# Fitting a minibinder to single-stranded DNA-binding protein

The binder covers a patch of beta strands and flanking loops on a bacterial single-stranded DNA-binding protein. This surface mixes charged side chains with tryptophan, methionine and proline.

Target sequence: MYQKIVIVGRLGRDPDMRYMPDGTAVTSMNVATDRRWTDKATGQPTQETTWFRVSVWGRQAETANQYLSKGKMVLIEGHLRPDPQTGSPKMYTRQDGTMGTSFEVTAELVRFLSGREDGGGASGYDDRASSGGGGKPAAQEEDDIPF

Starting binder, 65 residues: GRKRTMELIIEYIKNALKVEDAAYFMKLYLEKQGLNDILIKFQHEPSPEAFFDGLYEYLKRLVSQ

Modelled complex:
């Protein structure tokens, strides 16, 4: 049996790294992906955002924490981590009493796709030449993170 | 082994902040260490404090046997 997920997305906030009781590092990342298209019936631009809570262990945890920050682009290869009791995504209750779910991913491989500052700050390389049309998704803000 | 891992977790809890982020990381660690049977008992506790307090007392009882 086999399960694999591949994600290319951007961090919604800086990574969070901890050392566990045996000294092993683990880093958590909030990664957003979007899907964009034009609705043929209405002609309206349409966007869909999916949030993942990604964890990575060991040496890659340390390098992810060192080299990634809010807005950086990353490629993740890993697997979905279910609620171990139900086999489904973890459910939680928000502070306002509404229910949410979390797509959790254990990364097996983390690739850094941002060579320099390209996460929506003022940068000098070629994605800045198309100002207003750059690669920064509008929905990738820290306050948009559902968990 | 398993008992030594539980002893390390007990010591970690004594010194750790019992907040939502710390609980999340401990749940990842329990899974990684093959302790899902323990994780399932506490994973839906209503607060980080309830999670860590329950986990701590349970592990203390197991290692003292």
């Amino acid at each position: 049996m086999y399960q694999k997920i591949v994600i290319v997305g951007r961090l919604g906030r800086d990574p969070d790294m901890r050392y566990m009781p045996d000294g092993t590092a683990v880093t958590s990342m909030n990664v957003a992906t979007d899907r964009r298209w034009t609705d043929k019936a209405t002609g309206q631009p349409t966007q869909e955002t999916t949030w993942f809570r990604v964890s990575v262990w060991g040496r890659q945890a340390e390098t992810a924490n060192q080299y990634l920050s809010k807005g950086k682009m990353v490629l993740i290869e890993g697997h979905l981590r279910p609620d171990p009791q139900t086999g489904s995504p973890k459910m939680y209750t928000r502070q306002d009493g509404t229910m949410g779910t979390s797509f959790e991913v254990t990364a097996e491989l983390v690739r850094f796709l941002s060579g320099r500052e390209d996460g929506g700050g003022a940068s000098g390389y070629d994605d800045r030449a198309s100002s207003g049309g750059g690669g920064k998704p509008a929905a990738q803000e820290e306050d948009d993170i559902p968990f | 082994g398993r008992k030594r891992t539980m002893e390390l977790i007990i010591e970690y809890i004594k010194n750790a902040l019992k907040v939502e982020d710390a609980a999340y990381f401990m749940k990842l660690y329990l899974e990684k260490q093959g302790l899902n049977d323990i994780l399932i008992k506490f994973q839906h506790e209503p607060s980080p404090e309830a999670f860590f307090d329950g986990l701590y007392e349970y592990l203390k009882r197991l290692v003292s046997q």

All structures and outcomes here come from computation rather than experiment. Each step alters the parent, the best design so far, and its changes carry forward only if it comes out ahead. Changed residues belong to the binder; their partners are marked as the target's.

## Charged strands and flanking loops

Problem 1: D21 pairs with target R53 but lies near the like-charged target D16, while I40 rests on target P84 and Q85. What do D21E and I40R do?

Solution: They come out ahead in the prediction and join the parent. E21 only grazes target D16 and R18, and R40 keeps the loop packing. Eased repulsion or arginine's fit to the loop may contribute.

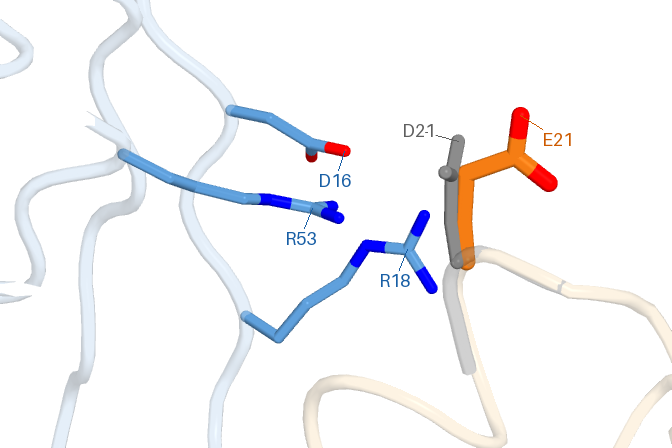
D21E beside target D16, R18 and R53, with the old side chain gray, the new one orange and target residues blue. Throughout, dashed lines are the polar contacts of just the one model drawn; the description keeps to bonds found in a majority of the models.

Problem 2: L28 and K32 lean on target W57, L28 also meets target R81, Q33 brushes target D22, and A23 has no steady partner. How do A23R, L28P, K32A and Q33K fare?

Solution: The prediction puts them far behind. K33 gains a salt bridge to target D22, but P28 loses target R81 and A32 leaves the tryptophan. Proline probably also strains helix 2.

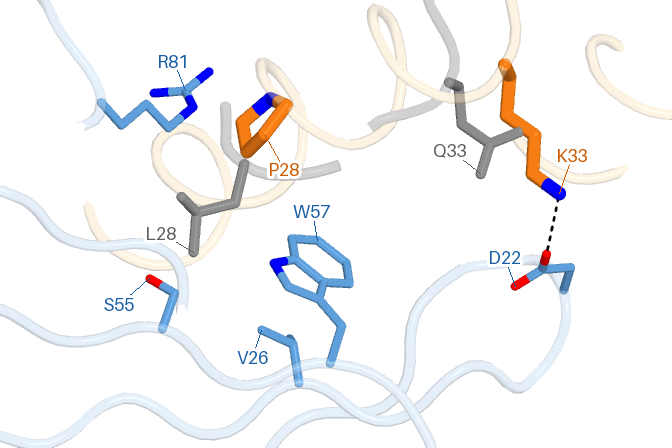
L28P and Q33K near target D22, W57 and R81.

Problem 3: Y12 covers target M20 and P21, K27 sits near target K90, E31 pairs with target R81, and L39 touches target P84. What follows from Y12R, K27I, E31R and L39G?

Solution: This design falls far behind, with no reliably modelled pose. Placing a positive charge opposite target R81 is one plausible cause.

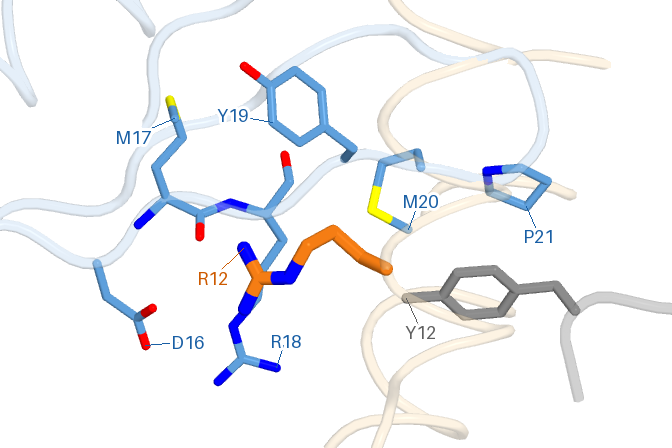
Y12R, laid onto the parent's pose, near target M20 and P21.

Problem 4: A16 and L17 lack steady contacts, A22 skims target R18, and K32 lies against target W57. What about A16T, L17P, A22N and K32Y?

Solution: The variant comes out ahead in the prediction and becomes the parent. N22 hydrogen-bonds to target R18, Y32 spans target T24 and W57, and binder Y24 gains a hydrogen bond to target E104. The added bonds may help, though no single change can take the credit.

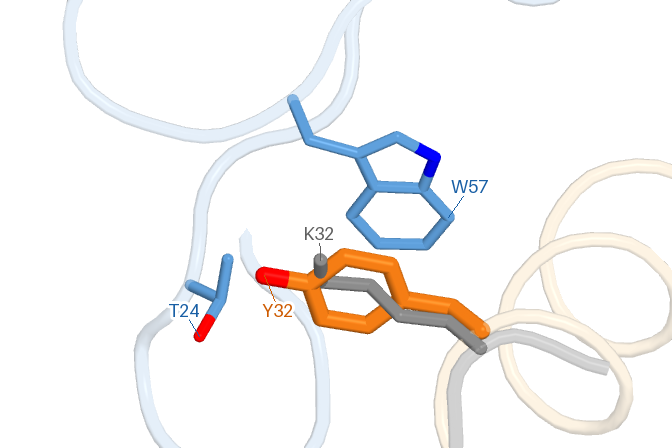
K32Y with target T24 and W57.

## Helix 2 across the strands

Problem 5: N22 and Q33 hydrogen-bond to target R18 and D22 respectively. L28 nestles among target S55, W57 and R81, the last also paired with binder E31. Where do N22D, L28D, E31W and Q33N land?

Solution: Far behind in the prediction. The new aspartates form salt bridges with target R18 and R81, while W31 offers only packing. Burying a charge in leucine's place may cost more than those bridges repay.

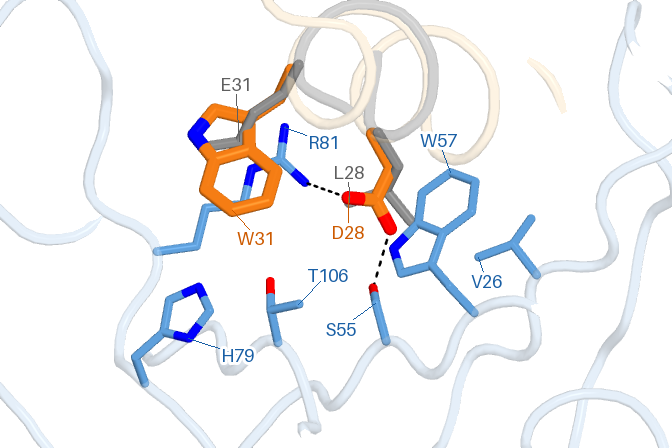
L28D and E31W among target S55, W57, R81 and T106.

Problem 6: I9 grazes target P21, and F25 lies across target D16, R18, M20, V26 and S28. What happens with I9M and F25L?

Solution: The pair comes out far behind. M9 settles against target P21, but L25 reaches only target R18 and M20, and binder N22 loses its hydrogen bond. Leucine probably cannot cover the strands as the ring does.

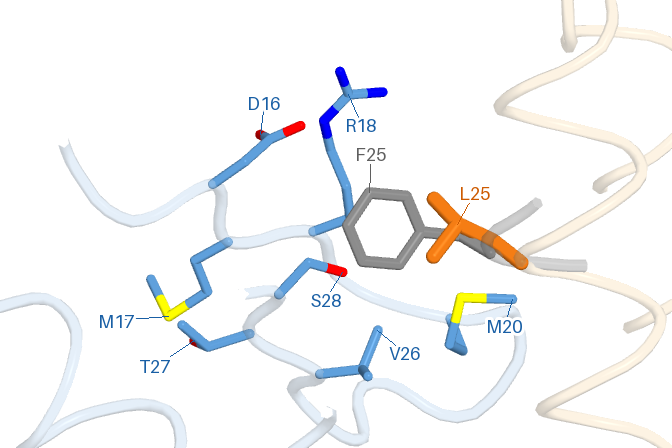
F25L over target D16, R18, M20, V26 and S28.

## The arginines and the neighboring loop

Problem 7: Y24 hydrogen-bonds to target R53 and E104, Y32 covers target T24 and W57, and L39 and R40 meet target P84, with R40 also bonding through a backbone contact to target Q85. How do Y24T, Y32F, L39I and R40I compare?

Solution: They come out behind in the prediction. F32 preserves the packing, but I39 loosens, and positions 24 and 40 lose their hydrogen bonds, which may explain the setback.

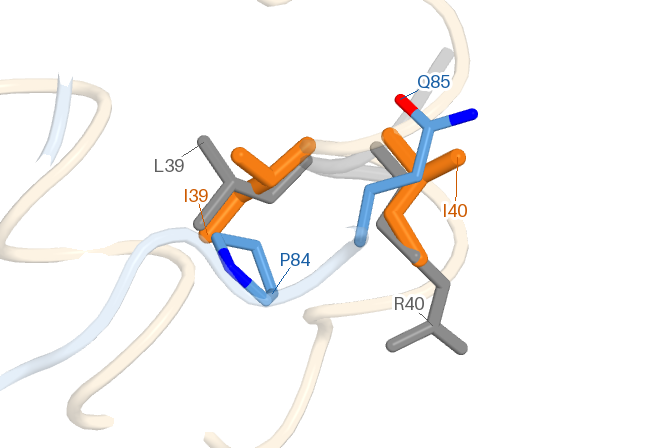
R40I and L39I beside target P84 and Q85.

Problem 8: N22 bonds to target R18, and E31 forms a salt bridge with target R81. What do N22D and E31N bring?

Solution: The design ends far behind, and its placement is uncertain. A shorter, neutral residue at 31 cannot make that bridge, a possible reason.

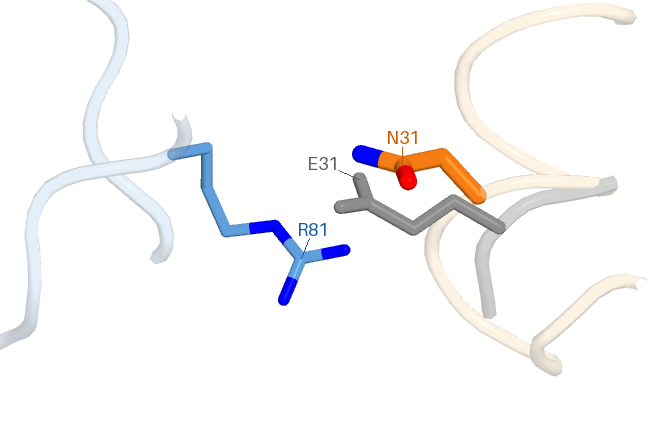
E31N facing target R81.

Problem 9: E21 lightly touches target D16 and R18, while Y32 rests on target T24 and W57. What if E21D and Y32K restore the starting residues?

Solution: The prediction is about level, so the parent stays. D21 again approaches the like-charged target D16, and K32 keeps only target W57. This suggests the earlier gains owe more to the accompanying changes.

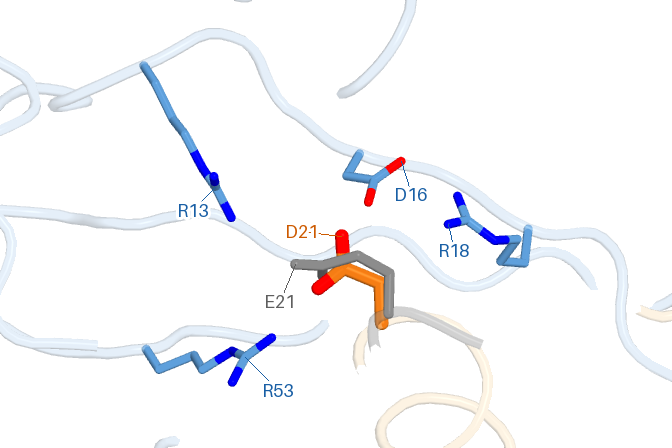
E21D near target D16, R18 and R53.

Problem 10: N36 just reaches target P84, and R61 has no steady partner. Do N36D and R61K shift anything?

Solution: They come out roughly even with the parent and are dropped. Neither new residue holds a target contact, which likely explains the tie.

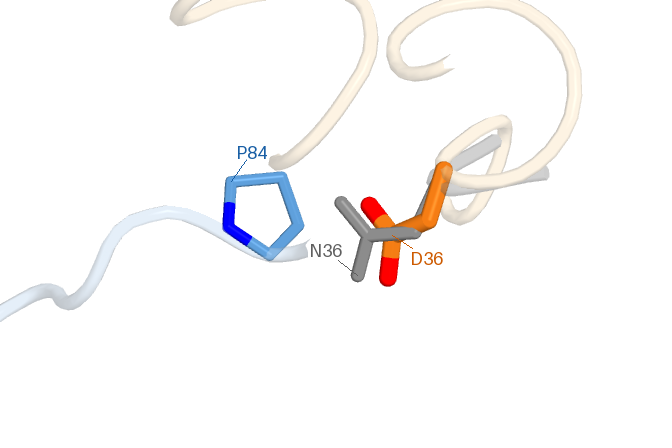
N36D beside target P84.

## Around the target's tryptophan and methionine

Problem 11: L8 touches target D22, and L28 meets target S55, W57 and R81. Y29 hydrogen-bonds to target D22, as H44 does to target D83 and Q85. What results from L8F, L28I, Y29F and H44A?

Solution: This step comes out behind. F8 adds target P21 and F29 retains the ring's packing, but I28 loses target S55 and the hydrogen bonds from 29 and 44 disappear. Those losses plausibly outweigh the gain.

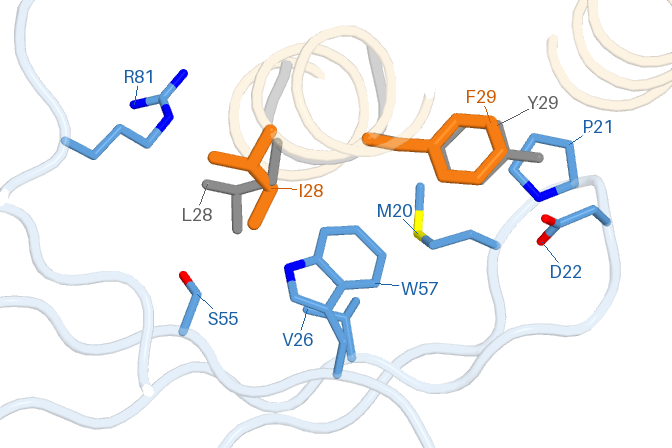
Y29F and L28I near target D22, S55, W57 and R81.

Problem 12: Y12 and F25 both contact target M20, E31 pairs with target R81, and Q43 bonds to target D83 and Q85. How do Y12W, F25A, E31L and Q43F turn out?

Solution: Far behind in the prediction, without a dependable pose. Removing both the ring at 25 and the charge at 31 probably leaves helix 2 poorly anchored.

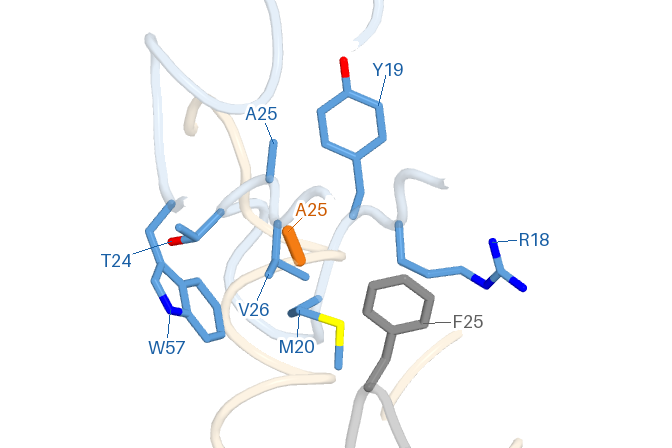
F25A, laid onto the parent's pose, near target R18, M20 and V26.

Problem 13: L8 leans on target D22, and L28 on target S55, W57 and R81. What is the effect of L8Y and L28R?

Solution: The variant comes out far behind. Y8 adds target P21, but R28 sits near the positive target K90, and binder E31 switches its salt bridge from target R81 to K90. Another cation seems ill suited to this basic patch.

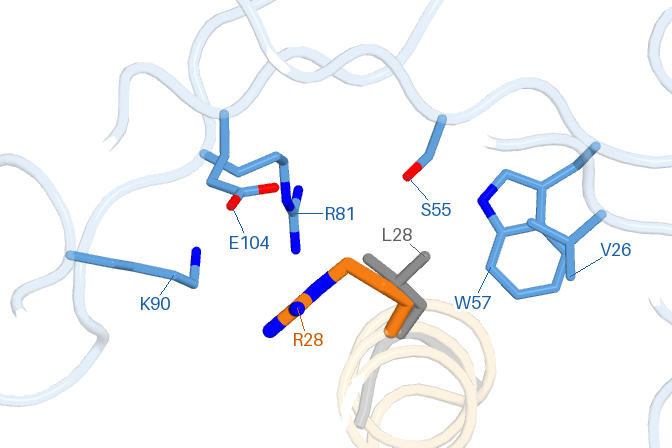
L28R among target W57, R81 and K90.

Problem 14: I9 and Y12 border target P21, while L28 and E31 share target R81. Where do I9V, Y12W, L28F and E31Q leave the design?

Solution: The prediction places it far behind. W12 bonds to the backbone of target Y19, F28 keeps leucine's partners, and Q31 hydrogen-bonds to target R81. The lost salt bridge may matter, but the contacts do not clearly explain so large a drop.

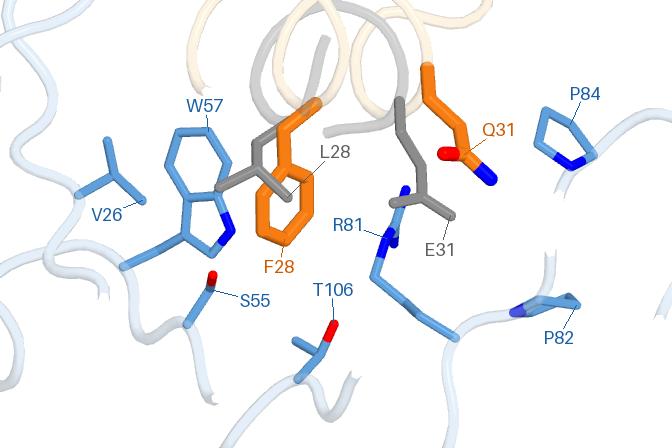
L28F and E31Q near target S55, W57, R81 and P84.

Problem 15: Y32 spans target T24 and W57, and R40 lies along target P84 and Q85. What comes of Y32I and R40Q?

Solution: They come out behind. I32 keeps only target W57, and Q40 only its packing against target Q85. Since lysine at 32 is tolerated in step 9, the looser hold on the loop is the likelier cause.

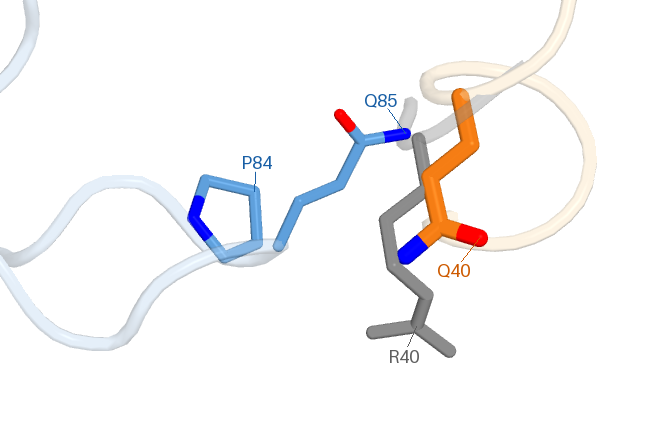
R40Q beside target P84 and Q85.

Problem 16: Y24 bonds to target R53 and E104, and L28 sits against target S55, W57 and R81. How do Y24F and L28I fare?

Solution: They finish far behind, and the modelled pose is unreliable. Losing the hydroxyl at 24 may compound an awkward fit of beta-branched isoleucine.

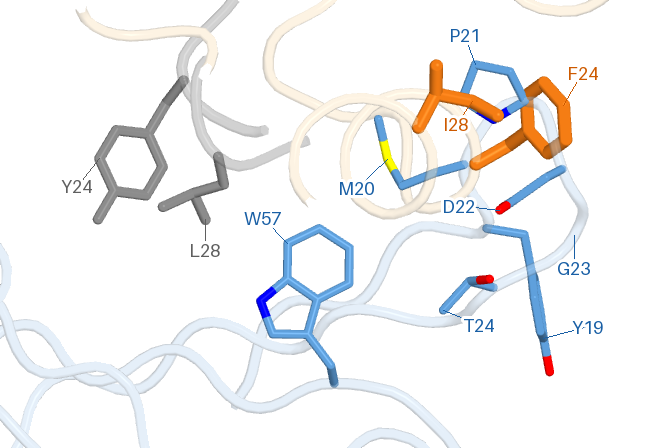
Y24F and L28I, laid onto the parent's pose, with target M20, D22 and W57.

Problem 17: From those same contacts, Y24 with target R53 and E104 and L28 with target S55, W57 and R81, what do Y24N and L28F do?

Solution: The pair comes out far behind in the prediction. N24 scarcely reaches target R53 and K90, while F28 lies against target R53 and W57. Asparagine is probably too short to replace tyrosine.

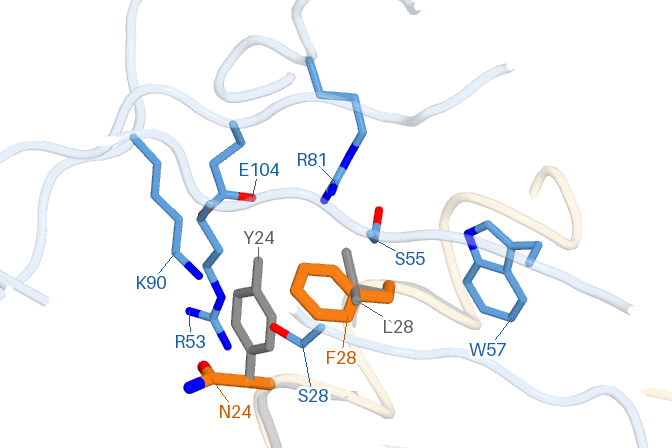
L28F and Y24N among target R53, W57, R81 and E104.

## The whole interface

The best design comes from step 4 and is predicted to be far ahead of the start, with a confidently modelled interface. It carries A16T, L17P, D21E, A22N, K32Y and I40R.

Final binder: GRKRTMELIIEYIKNTPKVEENAYFMKLYLEYQGLNDILRKFQHEPSPEAFFDGLYEYLKRLVSQ

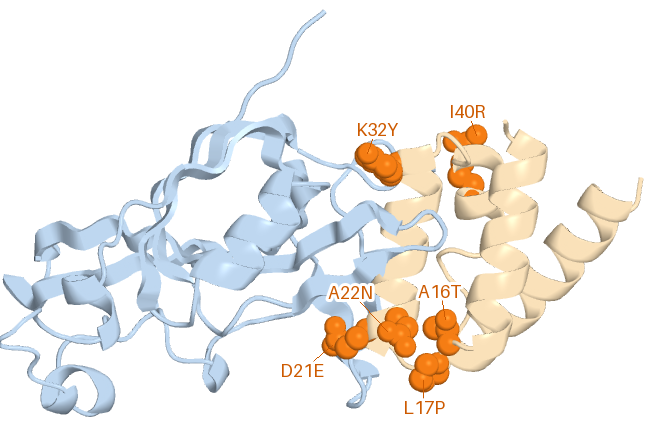
The final complex, with the target pale blue, the binder pale orange and side chains that differ from the start as orange spheres.

Every step combines changes, so individual roles are inferred. The predictions favor a helix with a broad ring at 25 over target M20 and V26, leucine at 28 against target W57, and an acid at 31 facing target R81. Around these they favor hydrogen-bonding side chains: asparagine at 22 for target R18, tyrosine at 24 for target R53 and E104, and tyrosine at 29 for target D22. Binder L39, R40, Q43 and H44 supply packing and polar contacts along the target's D83 to Q85 loop.

Positions 21, 32, 36 and 61 appear more forgiving. The predictions disfavor shrinking 24 or 25, removing the negative charge at 31, stripping the loop's hydrogen bonds, and putting proline, a charge or a differently shaped hydrophobic side chain at 28.